# A helical minibinder on a PaaI family thioesterase

The surface this binder covers runs from a helix and its adjoining loop, across several β-strands, to another loop, mixing hydrocarbon patches with charged side chains. It belongs to a PaaI family thioesterase from Streptomycetaceae, and the sequence may represent just one domain.

Target sequence: MPDTLTLPRGFPAPGDTTAGRRYLDELIAGIAREPSCMDRLSLPRPDTWAPGEVTAVTAFGADVLLNFGTVFGGHIAALIDHFAGLAMLTVLREGTAIVTAGLEVAYRAPLLPGPAVIEARVRALGSRHARVEVVFRQEGTVTSVGTVEQVIVRAAAADVAAHVAPAHVAPGQEGDRLTVG

The binder has 93 residues and meets the target mainly through its second and third helices.

Starting binder: SEEEKKEKKLVKKIEKLIKTALKEGEEIEKNGGSASEFVKAIKKFRKKVEKVVKKNLKYKGALEEVFKLLRKARKKLLKILRKIMKKEKRRKK

The two are predicted to dock like this:
């Protein structure tokens, strides 16, 4: 793993968790710049956050179902990685980013069309590593549980060009959603 | 000032959207409506909020208040949804 990861323009300055939380607020409000893969993979926005926690309500339609009418397990894995990254933004310091190092899924029951609640919660947070648990509930029953292991790396603020980690773009400058602290 | 009036108007618009969404959610829960019906209401609320916020991006101070209001509102909406989902589970037993 590289010690420093080049990030897209506008990733937050070191020493502050405010930029990640501001990005989440903007994402929830529909005004954040999202990585293009979020649209391509139909990854929903979160609904709310707290320190160490992100929650979303979403519904699954035909575009992510298998022939038997259950949600594709690969899509569930993509959702797990997505929301683990979002949960980390609530605690990730400016000037750092995360890289997914491991992802495990327990598929305990079929995930069906219709609404589900997705809850991502940071379970361990060190200086270089983190672990996030992501739980899917449908009709009060846990259907899937994901665990994501992440490496925390430094981000180069001045040379941000591309983003390769599941973390996302920090808020921008005045009049733009890109910013530096 | 004129800017302060527009900022207050933005916050009041969001408060009204929140009130409407909460009322709609409570009615769905009370009347035995489905979680799918509620999620459609949440999606409608999200689109209306996005439209208002996009028109008012320059009012940074007011947007901070708006974000706080939305976080609180969405926690309340999630609580309502969980009640609806529990009732659906009992009916489908």
């Amino acid at each position: 793993m590289p010690d420093t990861l080049t990030l897209p323009r506008g990733f937050p300055a070191p020493g502050d968790t405010t930029a990640g939380r501001r990005y989440l607020d903007e994402l929830i409000a529909g005004i954040a710049r999202e990585p293009s893969c979020m649209d391509r993979l139909s990854l929903p926005r979160p609904d709310t956050w707290a320190p160490g926690e992100v929650t979303a309500v979403t519904a699954f339609g035909a575009d992510v179902l298998l022939n038997f009418g259950t949600v594709f397990g690969g899509h569930i894995a993509a959702l797990i990685d997505h929301f683990a990254g979002l949960a980390m933004l609530t605690v990730l310091r400016e000037g750092t980013a995360i890289v997914t190092a491991g992802l495990e899924v327990a598929y305990r029951a079929p995930l069906l069309p219709g609404p589900a609640v997705i809850e991502a919660r940071v379970r361990a947070l060190g200086s270089r590593h983190a672990r996030v648990e992501v739980v899917f509930r449908q009709e009060g029953t846990v259907t899937s549980v994901g665990t994501v292991e992440q490496v925390i790396v430094r981000a180069a603020a001045a040379d941000v060009a591309a983003h390769v980690a599941p973390a996302h773009v920090a808020p921008g400058q005045e009049g733009d959603r890109l910013t530096v602290g | 000032s004129e800017e302060e009036k527009k900022e207050k108007k933005l916050v009041k618009k969001i408060e009204k959207l929140i009130k409407t969404a909460l009322k709609e959610g409570e009615e769905i829960e009370k009347n035995g409506g489905s979680a799918s019906e509620f999620v459609k209401a949440i999606k409608k609320f999200r689109k209306k909020v996005e439209k208002v916020v996009k028109k008012n991006l320059k009012y940074k101070g007011a947007l901070e208040e708006v974000f706080k209001l939305l976080r609180k509102a969405r926690k309340k909406l999630l609580k309502i949804l969980r009640k609806i989902m529990k009732k659906e589970k009992r009916r489908k037993k």

All structures and effects on binding described here come from computation, with no experiment behind them. Each round makes one or more swaps in the template, the best design so far, and is judged against it.

## The target's E139 loop and nearby strands

Round 1 makes the swap E88M in the binder's third helix, where the glutamate only grazes target E139. The change is predicted to be advantageous, and M88 enters the template. Methionine rests against E139, probably gaining nonpolar contact while removing an acid from beside another acid. The gain comes despite lost contacts elsewhere, including a hydrogen bond from binder R74 to the backbone of target I28.

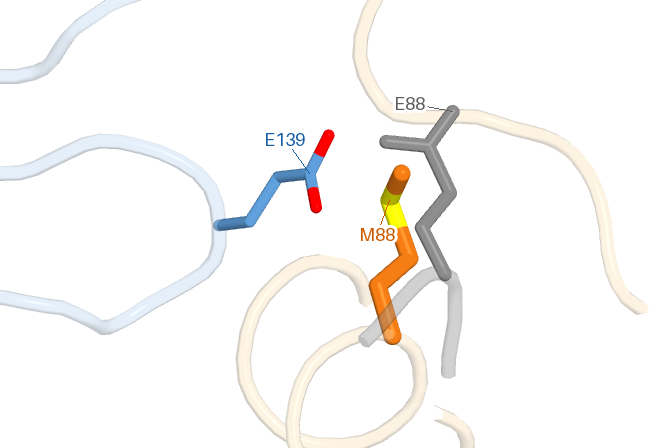
The E88M swap beside target E139, with the old side chain gray, the new one orange and target residues blue. Throughout, dashed lines are the polar contacts of just the one model drawn; some don't hold up in repeat predictions, and the text doesn't count them.

Round 2 combines K54L, L57K and L78V. Binder K54 brushes target G30 and I31, the binder's loop residue L57 lies against I31, and its L78 covers target T48 and T55. The variant ranks worse and is set aside. Binder L54 now reaches I31, but K57 hardly does, and V78 keeps T55 while losing T48. Thinner hydrophobic cover at 57 or 78 could be responsible, as could removing the lysine at 54.

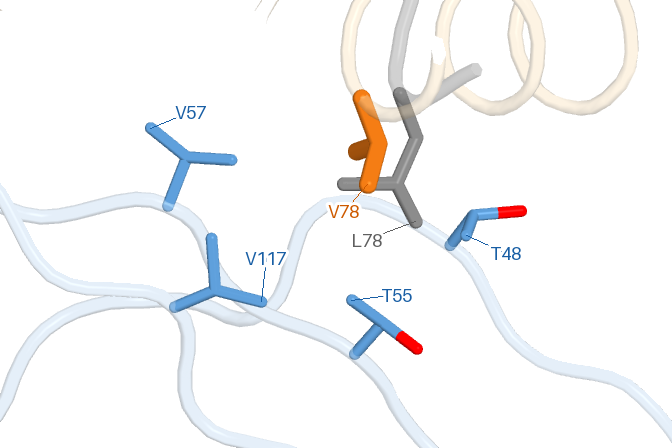
L78V with target T48, T55, V57 and V117.

Round 3 tries L78I alone, replacing the leucine that sits on target T48 and T55. This swap is expected to enhance affinity and is carried forward. Isoleucine touches the same threonines, and binder R74 regains its hydrogen bond to target I28, though some peripheral contacts slip away. With the partners unchanged, a plausible explanation is that isoleucine's branching fits the strands better in this template.

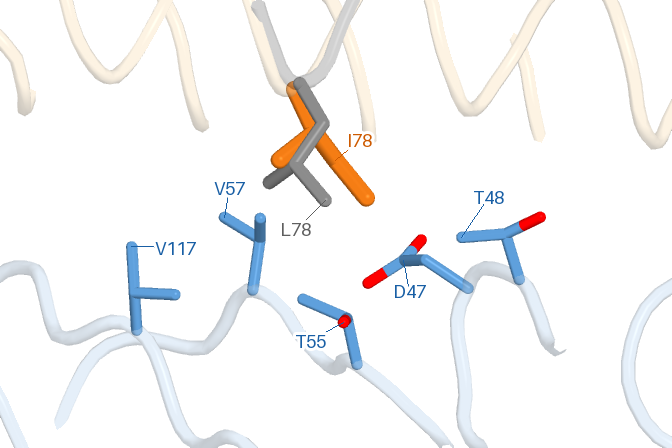
L78I among target D47, T48, T55, V57 and V117.

## The target's helix and the edges of the site

Round 4 shortens an acid in the binder's second helix with E50D. The glutamate leans on target G30 and forms a salt bridge with target R45. By the model, the variant is far less likely to bind, so E50 stays. Aspartate keeps the salt bridge but loses G30. Charge alone seems insufficient: glutamate's extra methylene probably lets it reach the arginine while lying against the loop.

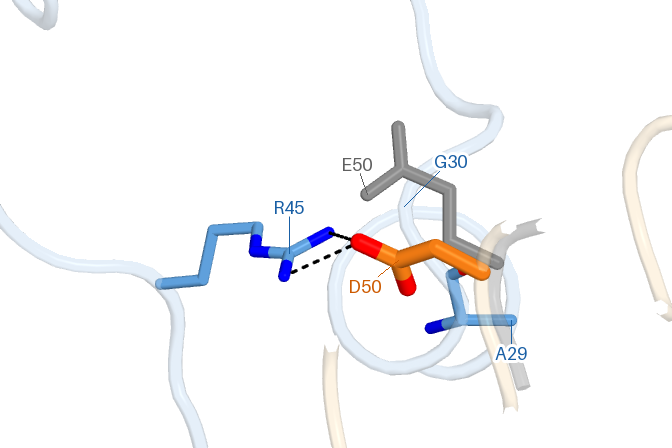
E50D near target A29, G30 and R45.

Round 5 brings together K54Q, E64D and F67I. In the template, K54 skims target G30 and I31, E64 pairs with target R22, and F67 lies across target D25 and E26. The set is predicted to be damaging and is dropped. Yet Q54 hydrogen-bonds to the backbone of G30 and I31, D64 retains the salt bridge, and I67 trades E26 for I31. Losing the broad aromatic ring or the lysine's charge may outweigh the new contacts, but the swaps cannot be judged separately.

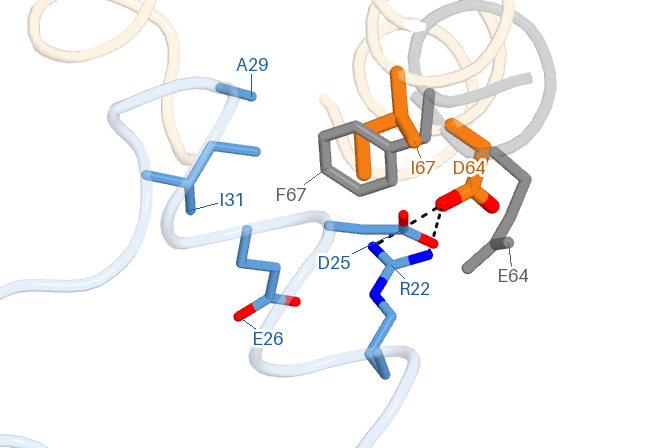
F67I and E64D facing target R22, D25, E26, A29 and I31.

Round 6 introduces S36Y in the binder's second helix, where serine makes only glancing contact with target P115. The design ranks worse, leaving the template unchanged. Tyrosine settles against target G114 and P115. Aromatic rings often suit proline, so these contacts do not explain the decline.

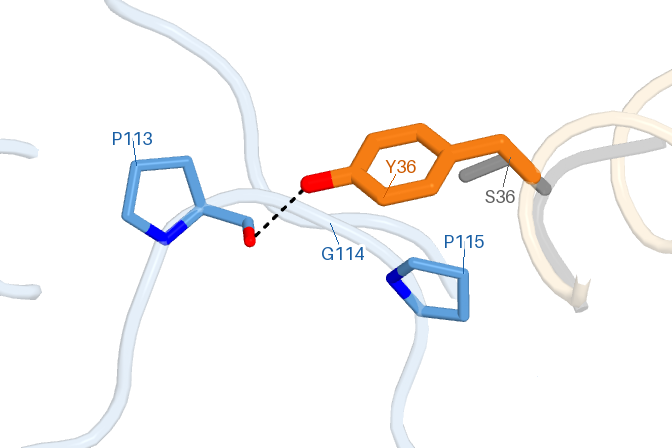
S36Y beside target P113, G114 and P115.

Round 7 tests R71Q. This binder arginine forms a salt bridge with target D25, lies along D25 and W49, and shares a backbone hydrogen bond with target T48. The swap is predicted to be tolerated, with no real gain, and R71 remains. Glutamine gives up D25 but contacts T48 and hydrogen-bonds to the W49 backbone. Elsewhere, binder R74 pairs with target D47, and binder L70 and M85 find further contacts, which may offset the lost salt bridge.

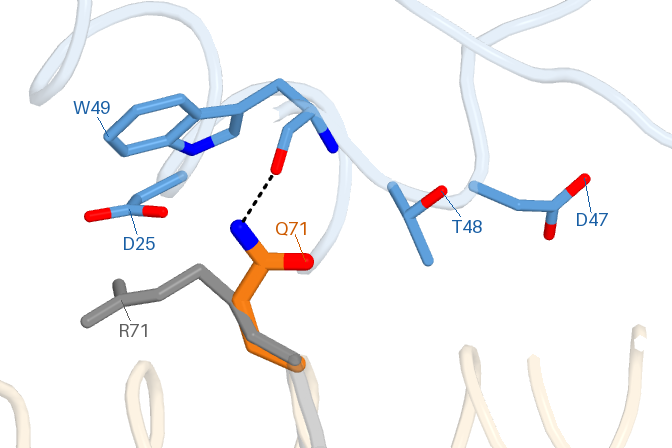
R71Q with target D25, D47, T48 and W49.

Round 8 reverses a charge with K54E, at the binder lysine that lightly brushes target G30 and I31. A large reduction in affinity is expected, and the swap is rejected. Glutamate just grazes I31, too small a contact change to explain the result. Electrostatics may be involved, since binder E50 is one helical turn away and the nearby target helix carries acids. That would fit both earlier variants lacking this lysine, although each had other swaps.

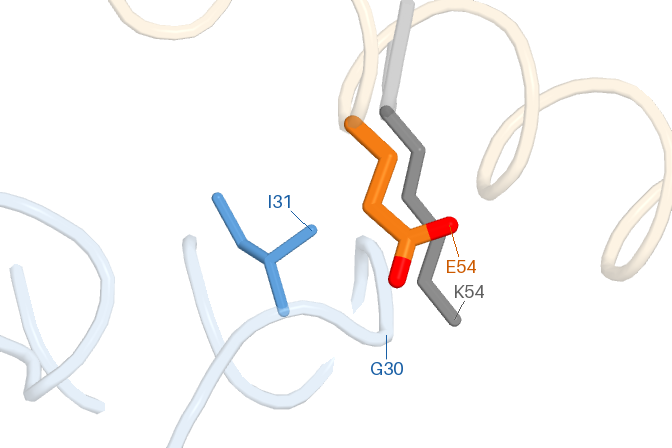
K54E next to target G30 and I31.

## Around target D47 and V57

Round 9 enlarges a residue in the binder's second helix with I42F. The isoleucine scarcely reaches target D47 and V57. The model finds the new design more likely to bind, and it becomes the template. Phenylalanine makes firm contact with both residues, apparently filling space over the strands that isoleucine leaves open.

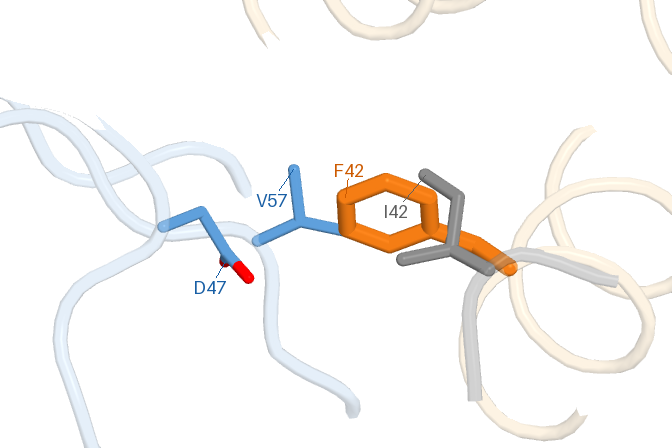
I42F facing target D47 and V57.

Round 10 combines A73G, R74N and R90A. Neither binder A73 nor R90 has a lasting target contact. R74 lies against target I28 and D47, hydrogen-bonding to the backbone of the former and forming a salt bridge with the latter. Together the swaps are predicted to be advantageous, and all are kept.

G73 and A90 also stay clear of the target, while N74 touches D47 and hydrogen-bonds to its backbone. Further along, binder E64 pairs with target R22, F67 reaches target I31, and L70 meets target A29. Smaller side chains may let the third helix seat more closely, though no individual swap can be credited.

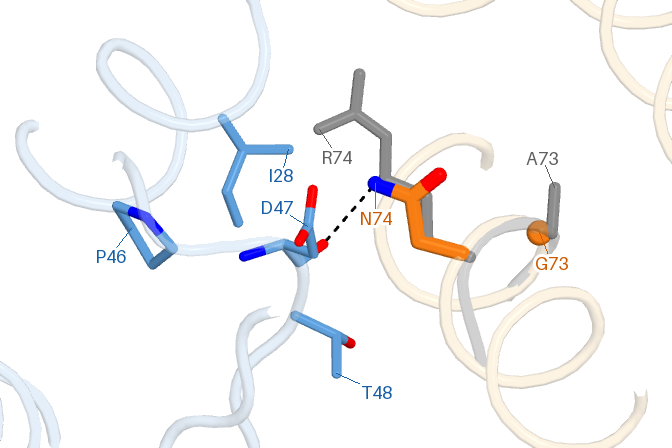
R74N and A73G near target I28, P46, D47 and T48.

Round 11 applies N74K, L81E and R82H. Binder N74 holds the backbone of target D47, L81 covers target V57, and R82 pairs with target E119 while sitting near the like-charged target R137. This combination is expected to reduce affinity and is discarded. K74 recovers the contacts arginine had there, E81 remains against V57, and H82 has no steady partner. Binder V39 also loses V57. An acid against valine, the missing E119 salt bridge and a long side chain back at 74 are all plausible costs.

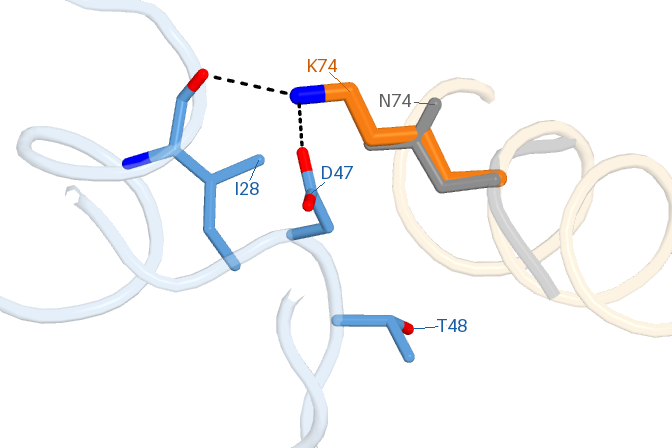
N74K with target I28, D47 and T48.

## The flanks and the central strands

Round 12 makes the swap K89E, where the binder's lysine has only faint contact with target E139, G140 and T141. The ranking is essentially unchanged, and K89 stays. Glutamate rests on G140. Such indifference to charge reversal suggests a position largely exposed to solvent.

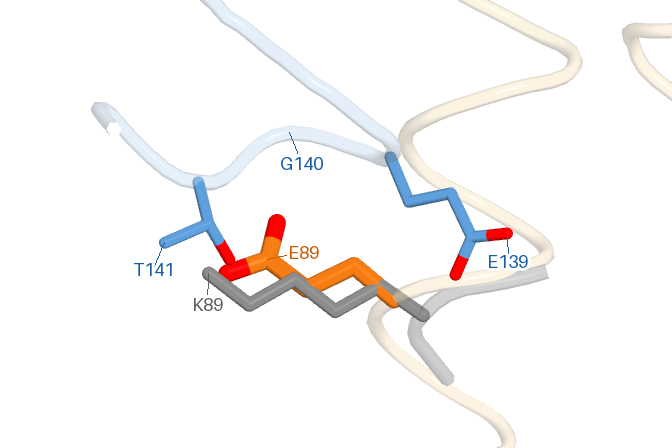
K89E beside target E139, G140 and T141.

Round 13 groups A35R, F67R and K75A. Binder A35 sits against target P115, F67 spans target R22, D25, A29 and I31, and K75 just brushes target T48. The variant is predicted to be severely damaging and is not kept. The model cannot place it reliably, so no new contacts can be described. Arginine might crowd P115 at position 35, or replace a useful nonpolar ring with a charge near R22 at position 67, but the cause is unresolved.

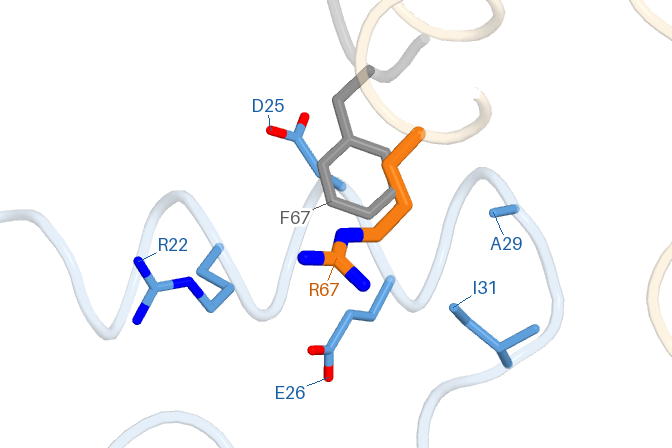
The F67R position with target R22, D25, E26, A29 and I31.

Round 14 repeats S36Y on the current template, whose serine still only skims target P115. Here it is predicted to be tolerated, without benefit, and serine is retained. Tyrosine again meets target G114 and P115 and now also hydrogen-bonds to the backbone of target P113. That bond may offset whatever the ring costs in round 6, suggesting that a swap's effect depends on its background.

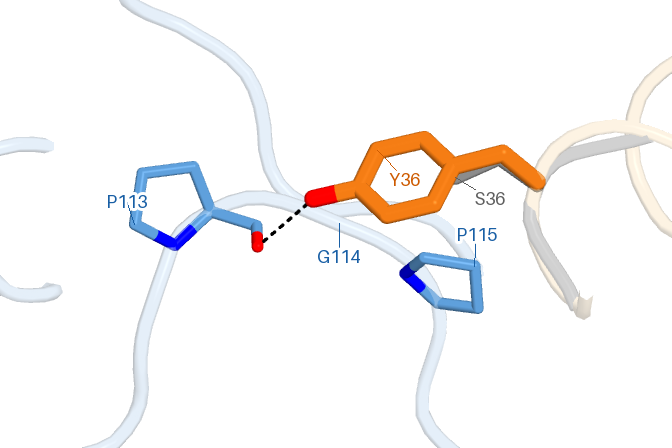
S36Y in the updated template, with target P113, G114 and P115.

Round 15 combines F42L, I78L and L81V. All these binder positions touch target V57, with F42 also on target D47 and I78 on target T55. The design ranks about level with the template, which stands. L42 loses D47 and hardly reaches V57, while L78 and V81 keep their positions' partners. Binder V39 loses V57, and K89 gains target E139. Although the set undoes two earlier gains, it shows no net cost. The contacts do not fully explain this, but the patch may accept several hydrophobic arrangements.

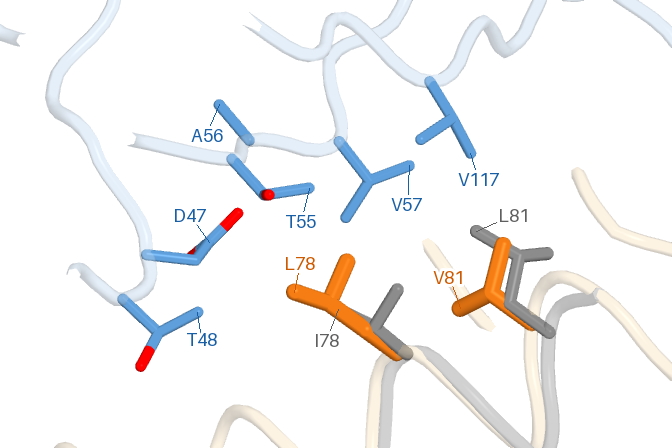
I78L and L81V over target D47, T48, T55, A56, V57 and V117.

## The whole interface

The best design emerges from round 10 and carries I42F, A73G, R74N, L78I, E88M and R90A. It ranks far better than the starting binder, and its interface is predicted with confidence.

Final binder: SEEEKKEKKLVKKIEKLIKTALKEGEEIEKNGGSASEFVKAFKKFRKKVEKVVKKNLKYKGALEEVFKLLRKGNKKLIKILRKIMKKMKARKK

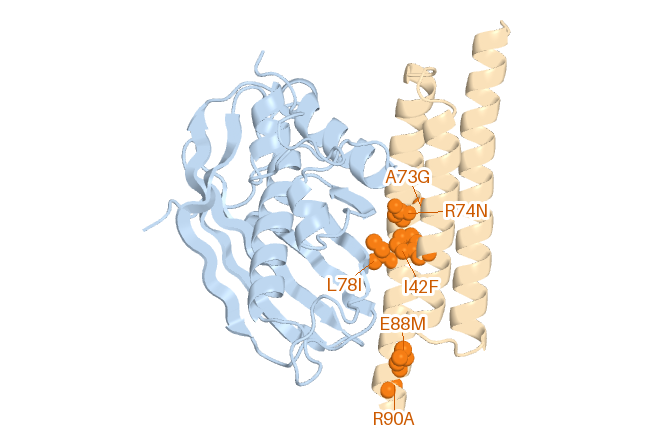
The final complex, with the target pale blue, the binder pale orange and side chains that differ from the start as orange spheres.

The predictions favor hydrophobic cover over the target's strands: binder V39, F42, I78 and L81 gather around target V57, with some freedom in their combined shapes. At the flanks, the best design keeps a small A35 against target P115, an aromatic F67 over the target's helix, and aliphatic V53 and L57 on target I31. Methionine is preferred to glutamate at binder position 88, beside target E139.

Among polar residues, the predictions favor a full-length glutamate at binder position 50, lysine at 54 and, as part of a group of swaps, a compact asparagine at 74. Salt bridges join binder R46, E50, E64, R71, R82 and K92 to target D47, R45, R22, D25, E119 and E139, respectively, although binder positions 71 and 89 each accept a change of charge. The clearest things to avoid, by the model, are shortening binder E50, placing an acid at 54, and combining arginines at 35 and 67 with alanine at 75. Tyrosine at 36 adds contacts but no predicted affinity.